Side-chain swaps in a nanobody against glycine cleavage system H protein

The target is bacterial glycine cleavage system H protein.

Target sequence: MKIPADLYYSPSHEWVRVEGDQAWIGISDYAQHELGDIVFVEMPEPDDELEAGGQLGVIESVKAASTIYSPVGGTVVAINEELEDAPQLINEDPYANYIVVVAMNNPGDLDNLLSAAAYEELCQKEQGGE

Starting nanobody, numbered sequentially rather than by an antibody scheme: QVQLVESGGGLVQAGGSLRLSCAASGFPVSLRFMAWYRQAPGKQRELVAAINWYGNTEYADFVKGRFTISRGNAKNTVYLQMNSLSVEDTAVYYCATRRNFLSGGEMDYWGQGTQVTVSS

The predicted pose of the binder on its target:
Amino acid sequence: MKIPADLYYSPSHEWVRVEGDQAWIGISDYAQHELGDIVFVEMPEPDDELEAGGQLGVIESVKAASTIYSPVGGTVVAINEELEDAPQLINEDPYANYIVVVAMNNPGDLDNLLSAAAYEELCQKEQGGE
Amino acid sequence: QVQLVESGGGLVQAGGSLRLSCAASGFPVSLRFMAWYRQAPGKQRELVAAINWYGNTEYADFVKGRFTISRGNAKNTVYLQMNSLSVEDTAVYYCATRRNFLSGGEMDYWGQGTQVTVSS
């Protein structure tokens, strides 16, 4: 289970890499393991407005469809178009294969996210609860 | 280890109000998807309200505007404020959660339920 130390994480298993005022967003290694083989990613469009905690898309695997929540509010400035043809790239390396880039309208949204250490503890509790 | 205990149900006249509480143990409510469901006799259990880790709320179409879901993180408790109750709201109300957001929306843990009875 990889949990890069320099990212922020949500309880719904999205990661955020901050670069200036932009947030690069994807799903964690934990999430892609739990989902299994990913076959489709529904992404927003550039210029769409997202709310923190709101839906940014849907990820579909052979097992289920799961909502992707935006960890931050702001304007979509880019989507990862490679995922349209090759959604399984997320399974291969979820941290190299972002889903969207958001220009944050409120950097304070990051204060609601988990550190890598706190996120690791959350994942361990979810695994141990079975 | 995970336990959900509902309280606050009872008999109330139509037009009245009740506040339901769900005391959670074994996990912090602030990090989970928390929901209220209800089940009337002979009917399937149905979603009433939900709250996510960010505080975003969802309501079933039939209860929006009358009910409010909230949480008290210090008390590790989720609430359902029910106003303008009608006879159709009579049901057992359940608190529920799931282990993570990736389980396809099915709830893994349920409380025992609390009866709400609305008289005309």
């Amino acid at each position: 289970m990889k949990i890069p130390a320099d990212l922020y994480y949500s309880p719904s298993h999205e990661w955020v890499r901050v670069e200036g005022d932009q947030a690069w967003i994807g799903i964690s290694d934990y999430a892609q393991h739990e989902l299994g083989d990913i076959v489709f990613v529904e992404m927003p469009e550039p210029d769409d407005e997202l709310e923190a905690g709101g839906q940014l898309g849907v990820i579909e695997s052979v097992k289920a469809a799961s909502t992707i929540y935006s960890p931050v509010g702001g304007t979509v400035v880019a989507i990862n178009e490679e995922l349209e043809d090759a959604p399984q790239l997320i399974n291969e390396d979820p941290y190299a294969n972002y889903i969207v880039v958001v220009a944050m309208n409120n950097p304070g949204d990051l204060d609601n996210l988990l550190s890598a250490a706190a996120y690791e503890e959350l994942c361990q509790k979810e695994q141990g609860g079975e | 280890q995970v336990q959900l205990v509902e309280s606050g149900g009872g008999l109330v006249q139509a037009g009245g109000s009740l506040r339901l509480s769900c005391a959670a143990s074994g996990f912090p409510v602030s990090l989970r998807f928390m929901a209220w469901y209800r089940q009337a006799p002979g009917k399937q259990r149905e979603l009433v309200a939900a709250i996510n880790w960010y505080g975003n709320t969802e309501y079933a179409d039939f209860v929006k505007g009358r009910f409010t879901i909230s949480r008290g993180n210090a008390k590790n408790t989720v609430y359902l404020q029910m106003n303008s109750l009608s006879v159709e709201d009579t049901a057992v109300y359940y608190c529920a959660t799931r282990r993570n957001f990736l389980s396809g929306g099915e709830m893994d843990y349920w409380g025992q339920g609390t009866q709400v009875t609305v008289s005309s």

None of these binders has been made or tested; all structures and binding effects are predictions.

1. Do the swaps L31F and R99Y impair this nanobody's predicted binding to the target? Yes, severely, so the starting design remains the reference, meaning the best design so far. In it, binder Leu31 in CDR1 only grazes target Pro11, Leu114 and Leu122, while binder Arg99 in CDR3 lies against target Glu126. The mutant cannot be placed reliably on the target. Losing a positive charge beside a glutamate may contribute, but the two swaps cannot be judged separately.

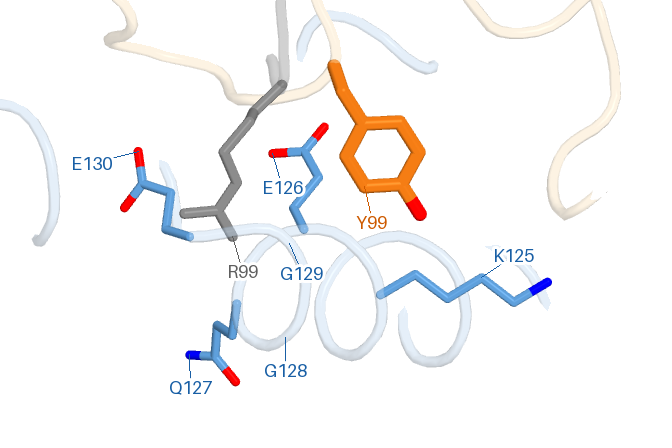
R99Y near target Lys125, Glu126 and Glu130, with the old side chain in gray, the new one in orange and target residues in blue. In every panel, a dashed line is a polar contact in that particular model; the discussion ignores those that don't recur across predictions.

2. Is Y54L with F101L harmful or helpful to the modelled complex? Harmful, and the reference stands. Binder Tyr54 in CDR2 contacts target Ala52, Gly53 and Asn112, with hydrogen bonds to Asn112 and the Pro71 backbone. Binder Phe101 in CDR3 rests on target Pro11 and Ser12. Leucine offers neither a flat ring nor a hydroxyl, which may matter, although the mutant's own contacts are uncertain.

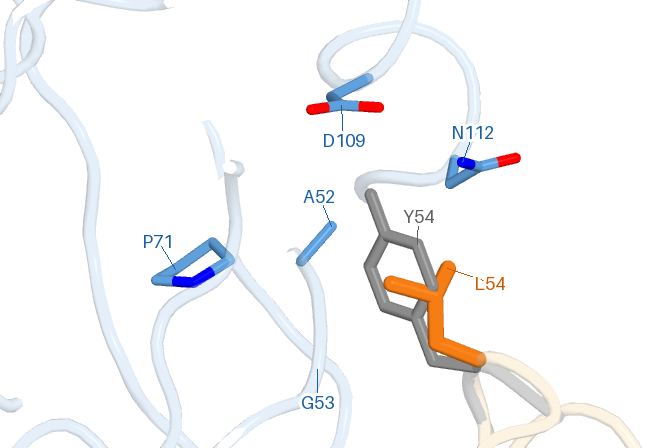
Y54L beside target Ala52, Gly53, Pro71 and Asn112.

3. Suppose Y54F and L102K are swapped in. Would that be an upgrade for predicted binding? No, a downgrade, with no dependable model of the complex. Phenylalanine keeps the ring of binder Tyr54 but lacks its hydrogen-bonding hydroxyl. Lysine brings a charge to the spot where binder Leu102 nestles against target His13, Ala31 and Glu34. Either change could be responsible, and neither is kept.

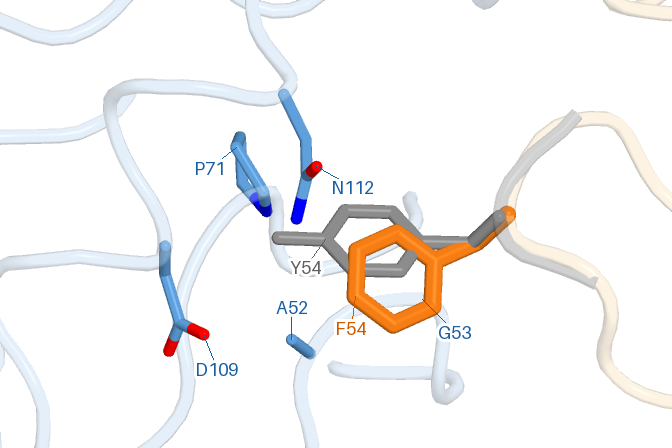
Y54F with target Ala52, Gly53, Pro71 and Asn112.

4. Do W53F and R99S give better predicted affinity than the reference has? No, poorer affinity, and both are dropped. Binder Trp53 in CDR2 covers target Ser10, Pro11 and Leu113 and hydrogen-bonds to Ser12, a bond that a phenylalanine side chain cannot make. Serine is probably too short to reach target Glu126 as binder Arg99 does. Where the mutant would sit is unclear.

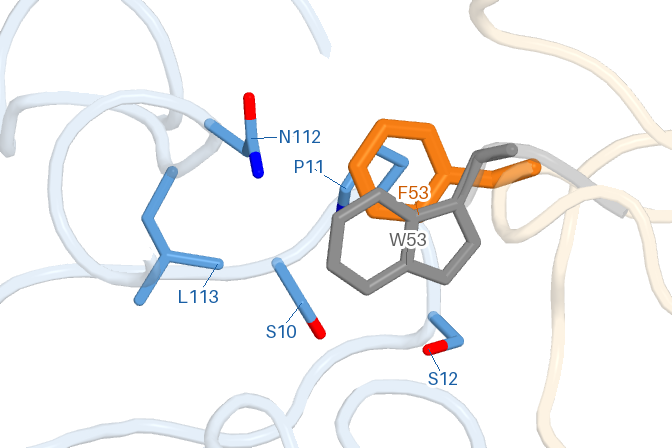
W53F near target Ser10, Pro11, Ser12 and Leu113.

5. What is the verdict on W53F alone: a help, a hindrance or neither for predicted binding? A hindrance, so the reference is unchanged. Even with binder Arg99 intact, the mutant finds no convincing position on the target. In this background the smaller ring is enough to cause a loss, perhaps because it covers less surface and cannot bond to target Ser12.

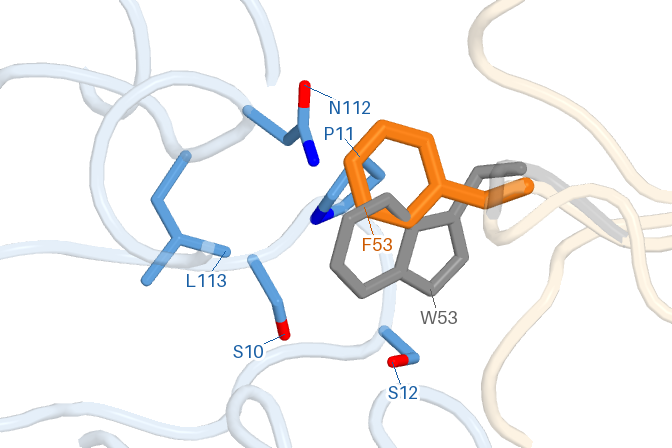
W53F alongside target Ser10, Pro11, Ser12, Asn112 and Leu113.

6. Is predicted binding lower or higher after W53Y and N100R? Much lower, and neither swap is kept. Tyrosine can donate a hydrogen bond, but its geometry may not reproduce the one from binder Trp53 to target Ser12. Binder Asn100 in CDR3 touches target Glu126, so arginine might seem a natural replacement, yet there is no trustworthy structure to show a salt bridge forming.

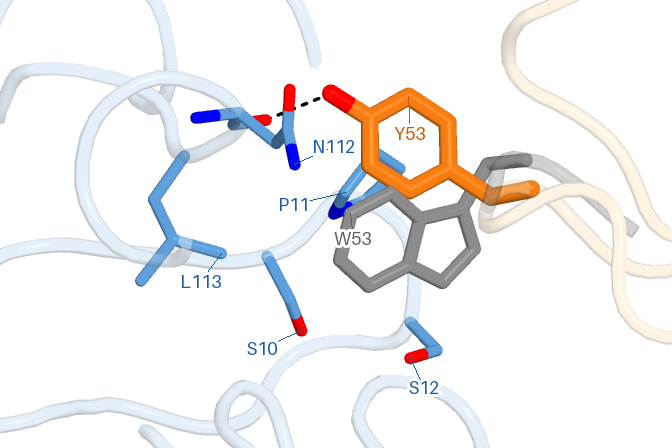
W53Y near target Ser10, Pro11, Ser12 and Leu113.

7. Do Y54T and R98H impair predicted binding? No, they improve it, and this mutant becomes the reference. Binder Thr54 gives up the tyrosine's bonds to target Pro71 and Asn112, stays against Ala52 and Gly53, and hydrogen-bonds to the Ala52 backbone. Nearby, binder Asn56 gains a hydrogen bond to target Glu51. A short polar side chain plausibly suits this target loop. Binder position 98 makes no lasting contact as either arginine or histidine, though an indirect effect remains possible.

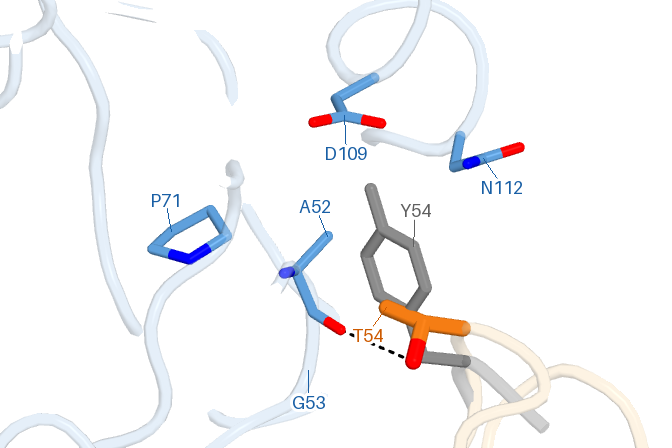
Y54T beside target Ala52, Gly53, Pro71 and Asn112.

8. Is F101A with L102I harmful or helpful to the modelled complex? Very harmful, and both are discarded. In the new reference, binder Phe101 lies against target Pro11, Ser12 and Tyr69, and binder Leu102 fits among target His13, Tyr30, Ala31, Glu34 and Leu35. Alanine removes the ring, and isoleucine branches closer to the backbone than leucine does. Either could spoil the fit, but the mutant's model is too uncertain to tell.

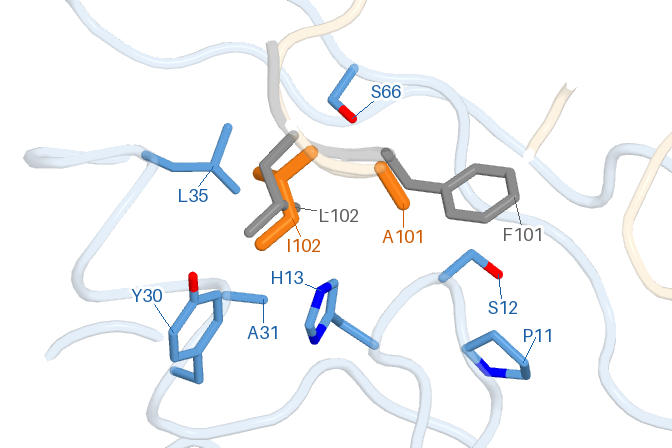
F101A and L102I among target Pro11, Ser12, His13, Tyr30, Ala31 and Leu35.

9. Suppose L31D and L102R are swapped in. Would that upgrade predicted binding? No, it is a steep downgrade, and the reference holds. Binder Leu31 now rests on target Pro11, and binder Leu102 sits between target His13 and the helix bearing Ala31. Both swaps put a charge where a hydrophobic side chain was packed. The cost of stripping water from those charges may explain why no credible complex emerges.

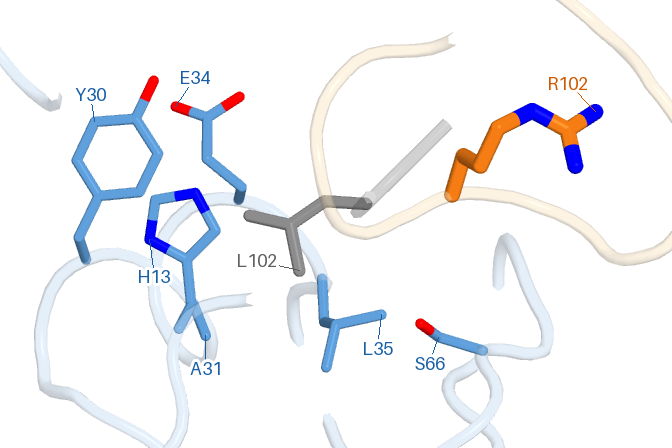
L102R near target His13, Tyr30, Ala31, Glu34 and Leu35.

10. Does N56L give better predicted affinity than the reference has? Yes, far better, making this mutant the reference. Binder Asn56 in CDR2 hydrogen-bonds to target Glu51, whereas leucine lies against both Glu51 and Gly53. The backbone of binder Phe101 also gains a hydrogen bond to target Ser66. A surface hydrogen bond competes with water, so covering the glutamate's carbon chain and the nearby glycine may be worth more.

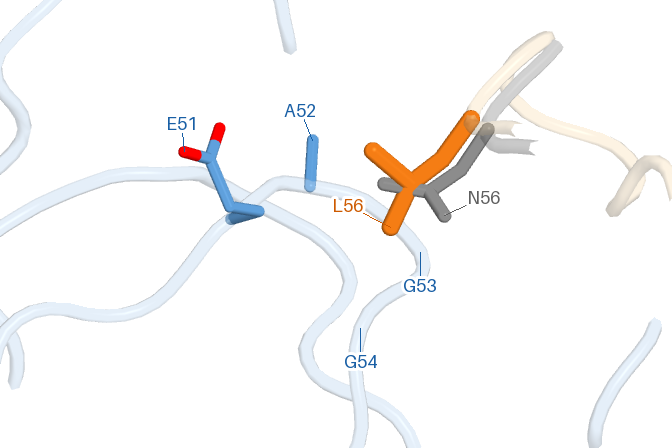
N56L beside target Glu51, Ala52, Gly53 and Gly54.

11. What is the verdict on F101M with Y109R: help, hindrance or neither? A major hindrance to predicted binding, so neither is kept. Binder Met101 retains the backbone bond to target Ser66 but trades Pro11, Ser12 and Tyr69 for Glu14, Ile27, Leu35 and Ile68. Binder Arg109 loses the tyrosine's faint contact with target Glu130. Binder Asn100 shifts from target Glu126 to Pro11 and Ser12, while binder Leu56 and Leu102 part from target Glu51 and Leu35, respectively. The new contacts apparently fail to repay this rearrangement.

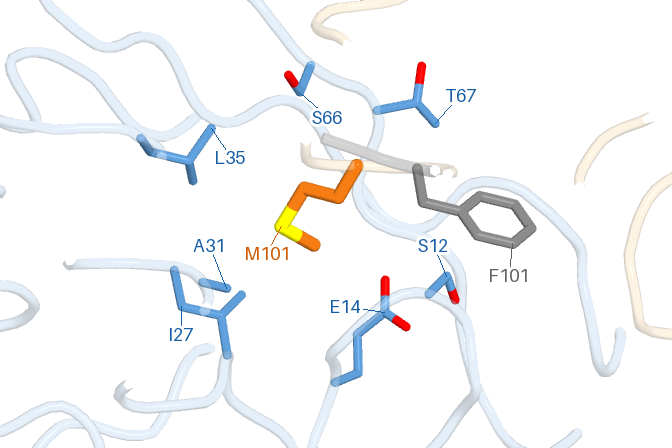
F101M with target Ser12, Glu14, Ile27, Leu35 and Ser66.

12. Is predicted binding lower or higher after W53F and L102V? Far lower, leaving the reference in place. Binder Trp53 here touches target Ser10, Pro11, Pro71 and Leu113 and bonds to Ser12, while binder Leu102 reaches target His13 and the helix around Ala31. Shrinking both side chains probably loosens both patches, though the mutant yields no reliable structure to confirm it.

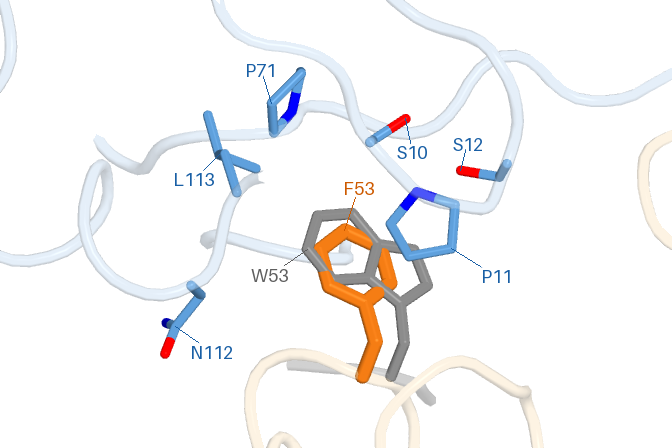
W53F near target Ser10, Pro11, Ser12, Pro71 and Leu113.

13. Does the reversion T54Y impair predicted binding? Yes, so binder Thr54 stays. Tyrosine still meets target Ala52 and Gly53, and adds contact with Asn112 and a hydrogen bond to Asp109, but the bond to the Ala52 backbone disappears. Binder Leu56 also loses target Glu51, and binder Phe101 its bond to target Ser66. This single swap shows threonine's own advantage in this background, perhaps because the larger ring disturbs how the other residues settle.

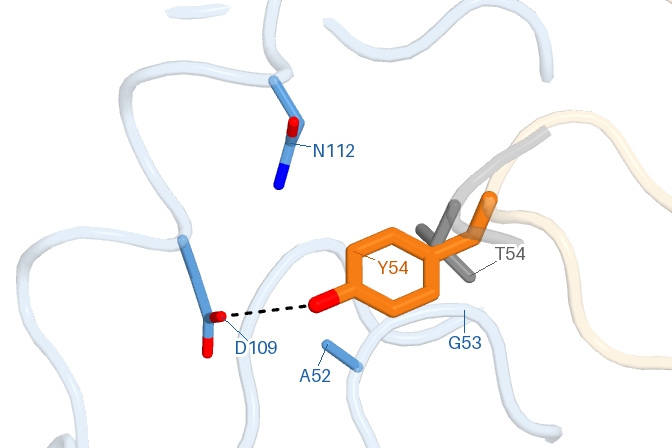
T54Y beside target Ala52, Gly53, Asp109 and Asn112.

14. Is N100Q with G104L harmful or helpful to the modelled complex? Strongly harmful, and both are dropped. In the reference, binder Asn100 meets target Glu126 and binder Gly104 just brushes target Ala65. Both swaps add bulk to CDR3, and replacing glycine also restricts the backbone. Crowding or a changed loop shape is plausible, but the mutant's placement is unresolved.

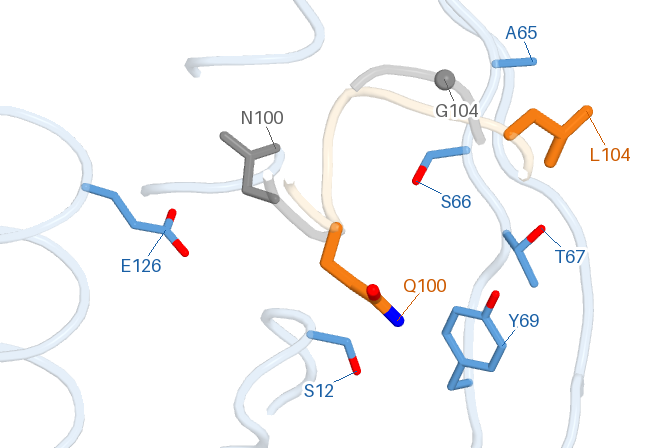
N100Q and G104L with target Ser12, Ala65, Ser66, Tyr69 and Glu126.

15. Suppose F33M and W53F are swapped in. Would that be an upgrade for predicted binding? Yes, an upgrade, and this mutant becomes the reference. Binder Phe33 in CDR1 hardly meets target Tyr69, whereas the flexible methionine settles against it. Binder Phe53 keeps target Ser10 and Pro11 but loses Pro71, Leu113 and the Ser12 bond, and binder Leu102 loses target Leu35. Since W53F alone is harmful in the starting design, Met33 may compensate for it. However, F33M is never tried alone, and the swaps adopted in between could also matter.

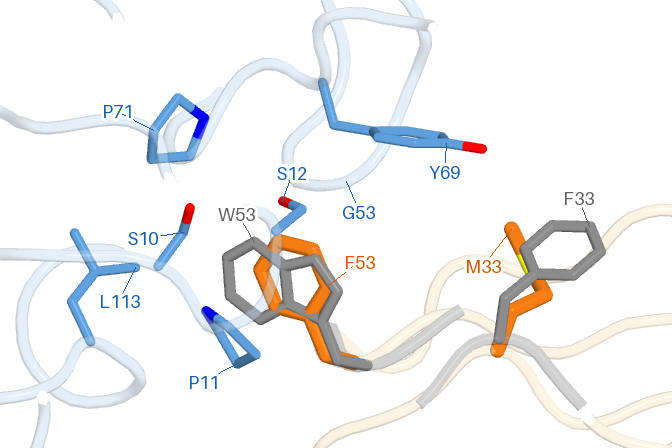
F33M and W53F near target Ser10, Pro11, Ser12 and Tyr69.

16. Does G104Y give better predicted affinity than the reference has? No, far poorer, so the glycine stays. Binder Gly104 only skims target Ala65, yet with tyrosine there the nanobody has no well-defined place on the target. As with the mutant containing G104L, the position may lack room for a large side chain, or may need glycine's backbone freedom.

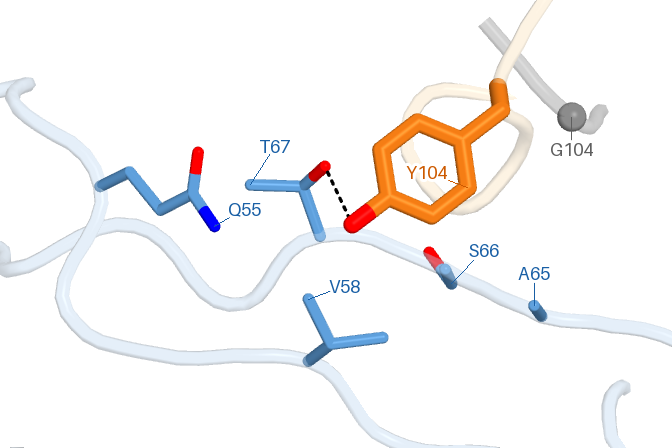
G104Y near target Gln55, Val58, Ala65, Ser66 and Thr67.

17. What is the verdict on L31Y with N100P: help, hindrance or neither? A large hindrance to predicted binding, and the reference stands. Binder Tyr31 keeps target Pro11 and adds Leu114 and Leu122, while binder Pro100 keeps target Glu126 and adds Glu130. These local gains do not explain the result. The likelier cost lies elsewhere: binder Phe101 leaves target Pro11 and Ser12 for His13, Ala31 and Leu35, and binder Leu56 loses target Gly53. Proline may reshape CDR3, although the tyrosine could share the blame.

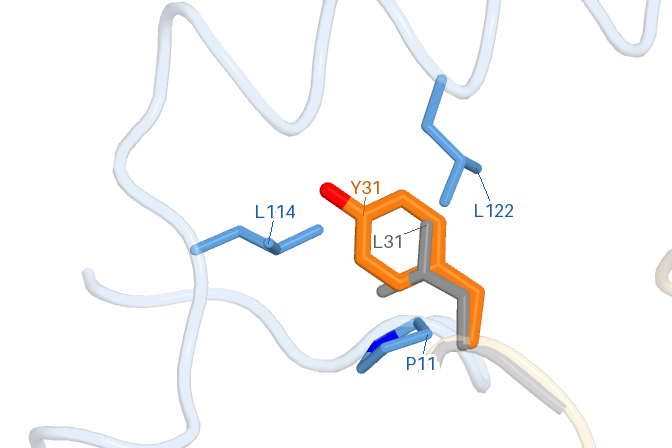
L31Y beside target Pro11, Leu114 and Leu122.

The best design overall is mutant 15, which carries F33M, W53F, Y54T, N56L and R98H. It is predicted to bind far better than the starting nanobody, and its interface is modelled with confidence.

Final sequence: QVQLVESGGGLVQAGGSLRLSCAASGFPVSLRMMAWYRQAPGKQRELVAAINFTGLTEYADFVKGRFTISRGNAKNTVYLQMNSLSVEDTAVYYCATHRNFLSGGEMDYWGQGTQVTVSS

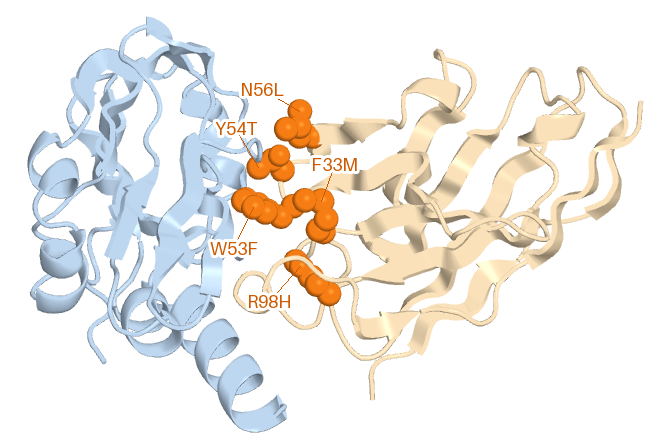
The final complex, with the target in pale blue, the binder in pale orange and the side chains that differ from the start as orange spheres.

Against the target loop from Glu51 to Gly53, the predictions favor a close-fitting CDR2. Binder Asn52 and the short Thr54 hydrogen-bond to the target backbone, and hydrophobic Leu56 covers the loop. Thr54 and Leu56 have the clearest support, since each is compared in a single swap. Binder position 53 presents an aromatic ring to target Ser10 and Pro11. Tryptophan is preferred in the starting design, and phenylalanine succeeds only in the mutant where binder Met33 meets target Tyr69.

In CDR3, the predictions favor keeping the binder's aromatic Phe101 on target Pro11, Ser12 and Tyr69, and its hydrophobic Leu102 against target His13, Tyr30, Ala31 and Glu34. They also favor leaving binder Leu31 on target Pro11 and binder Asn100 by target Glu126. Every mutant altering these binder positions fares worse, though each carries a second swap. The models argue against charges in place of Leu31 or Leu102, bulk in place of Gly104, and swaps that gain contacts locally while displacing the rest of the binder's interface.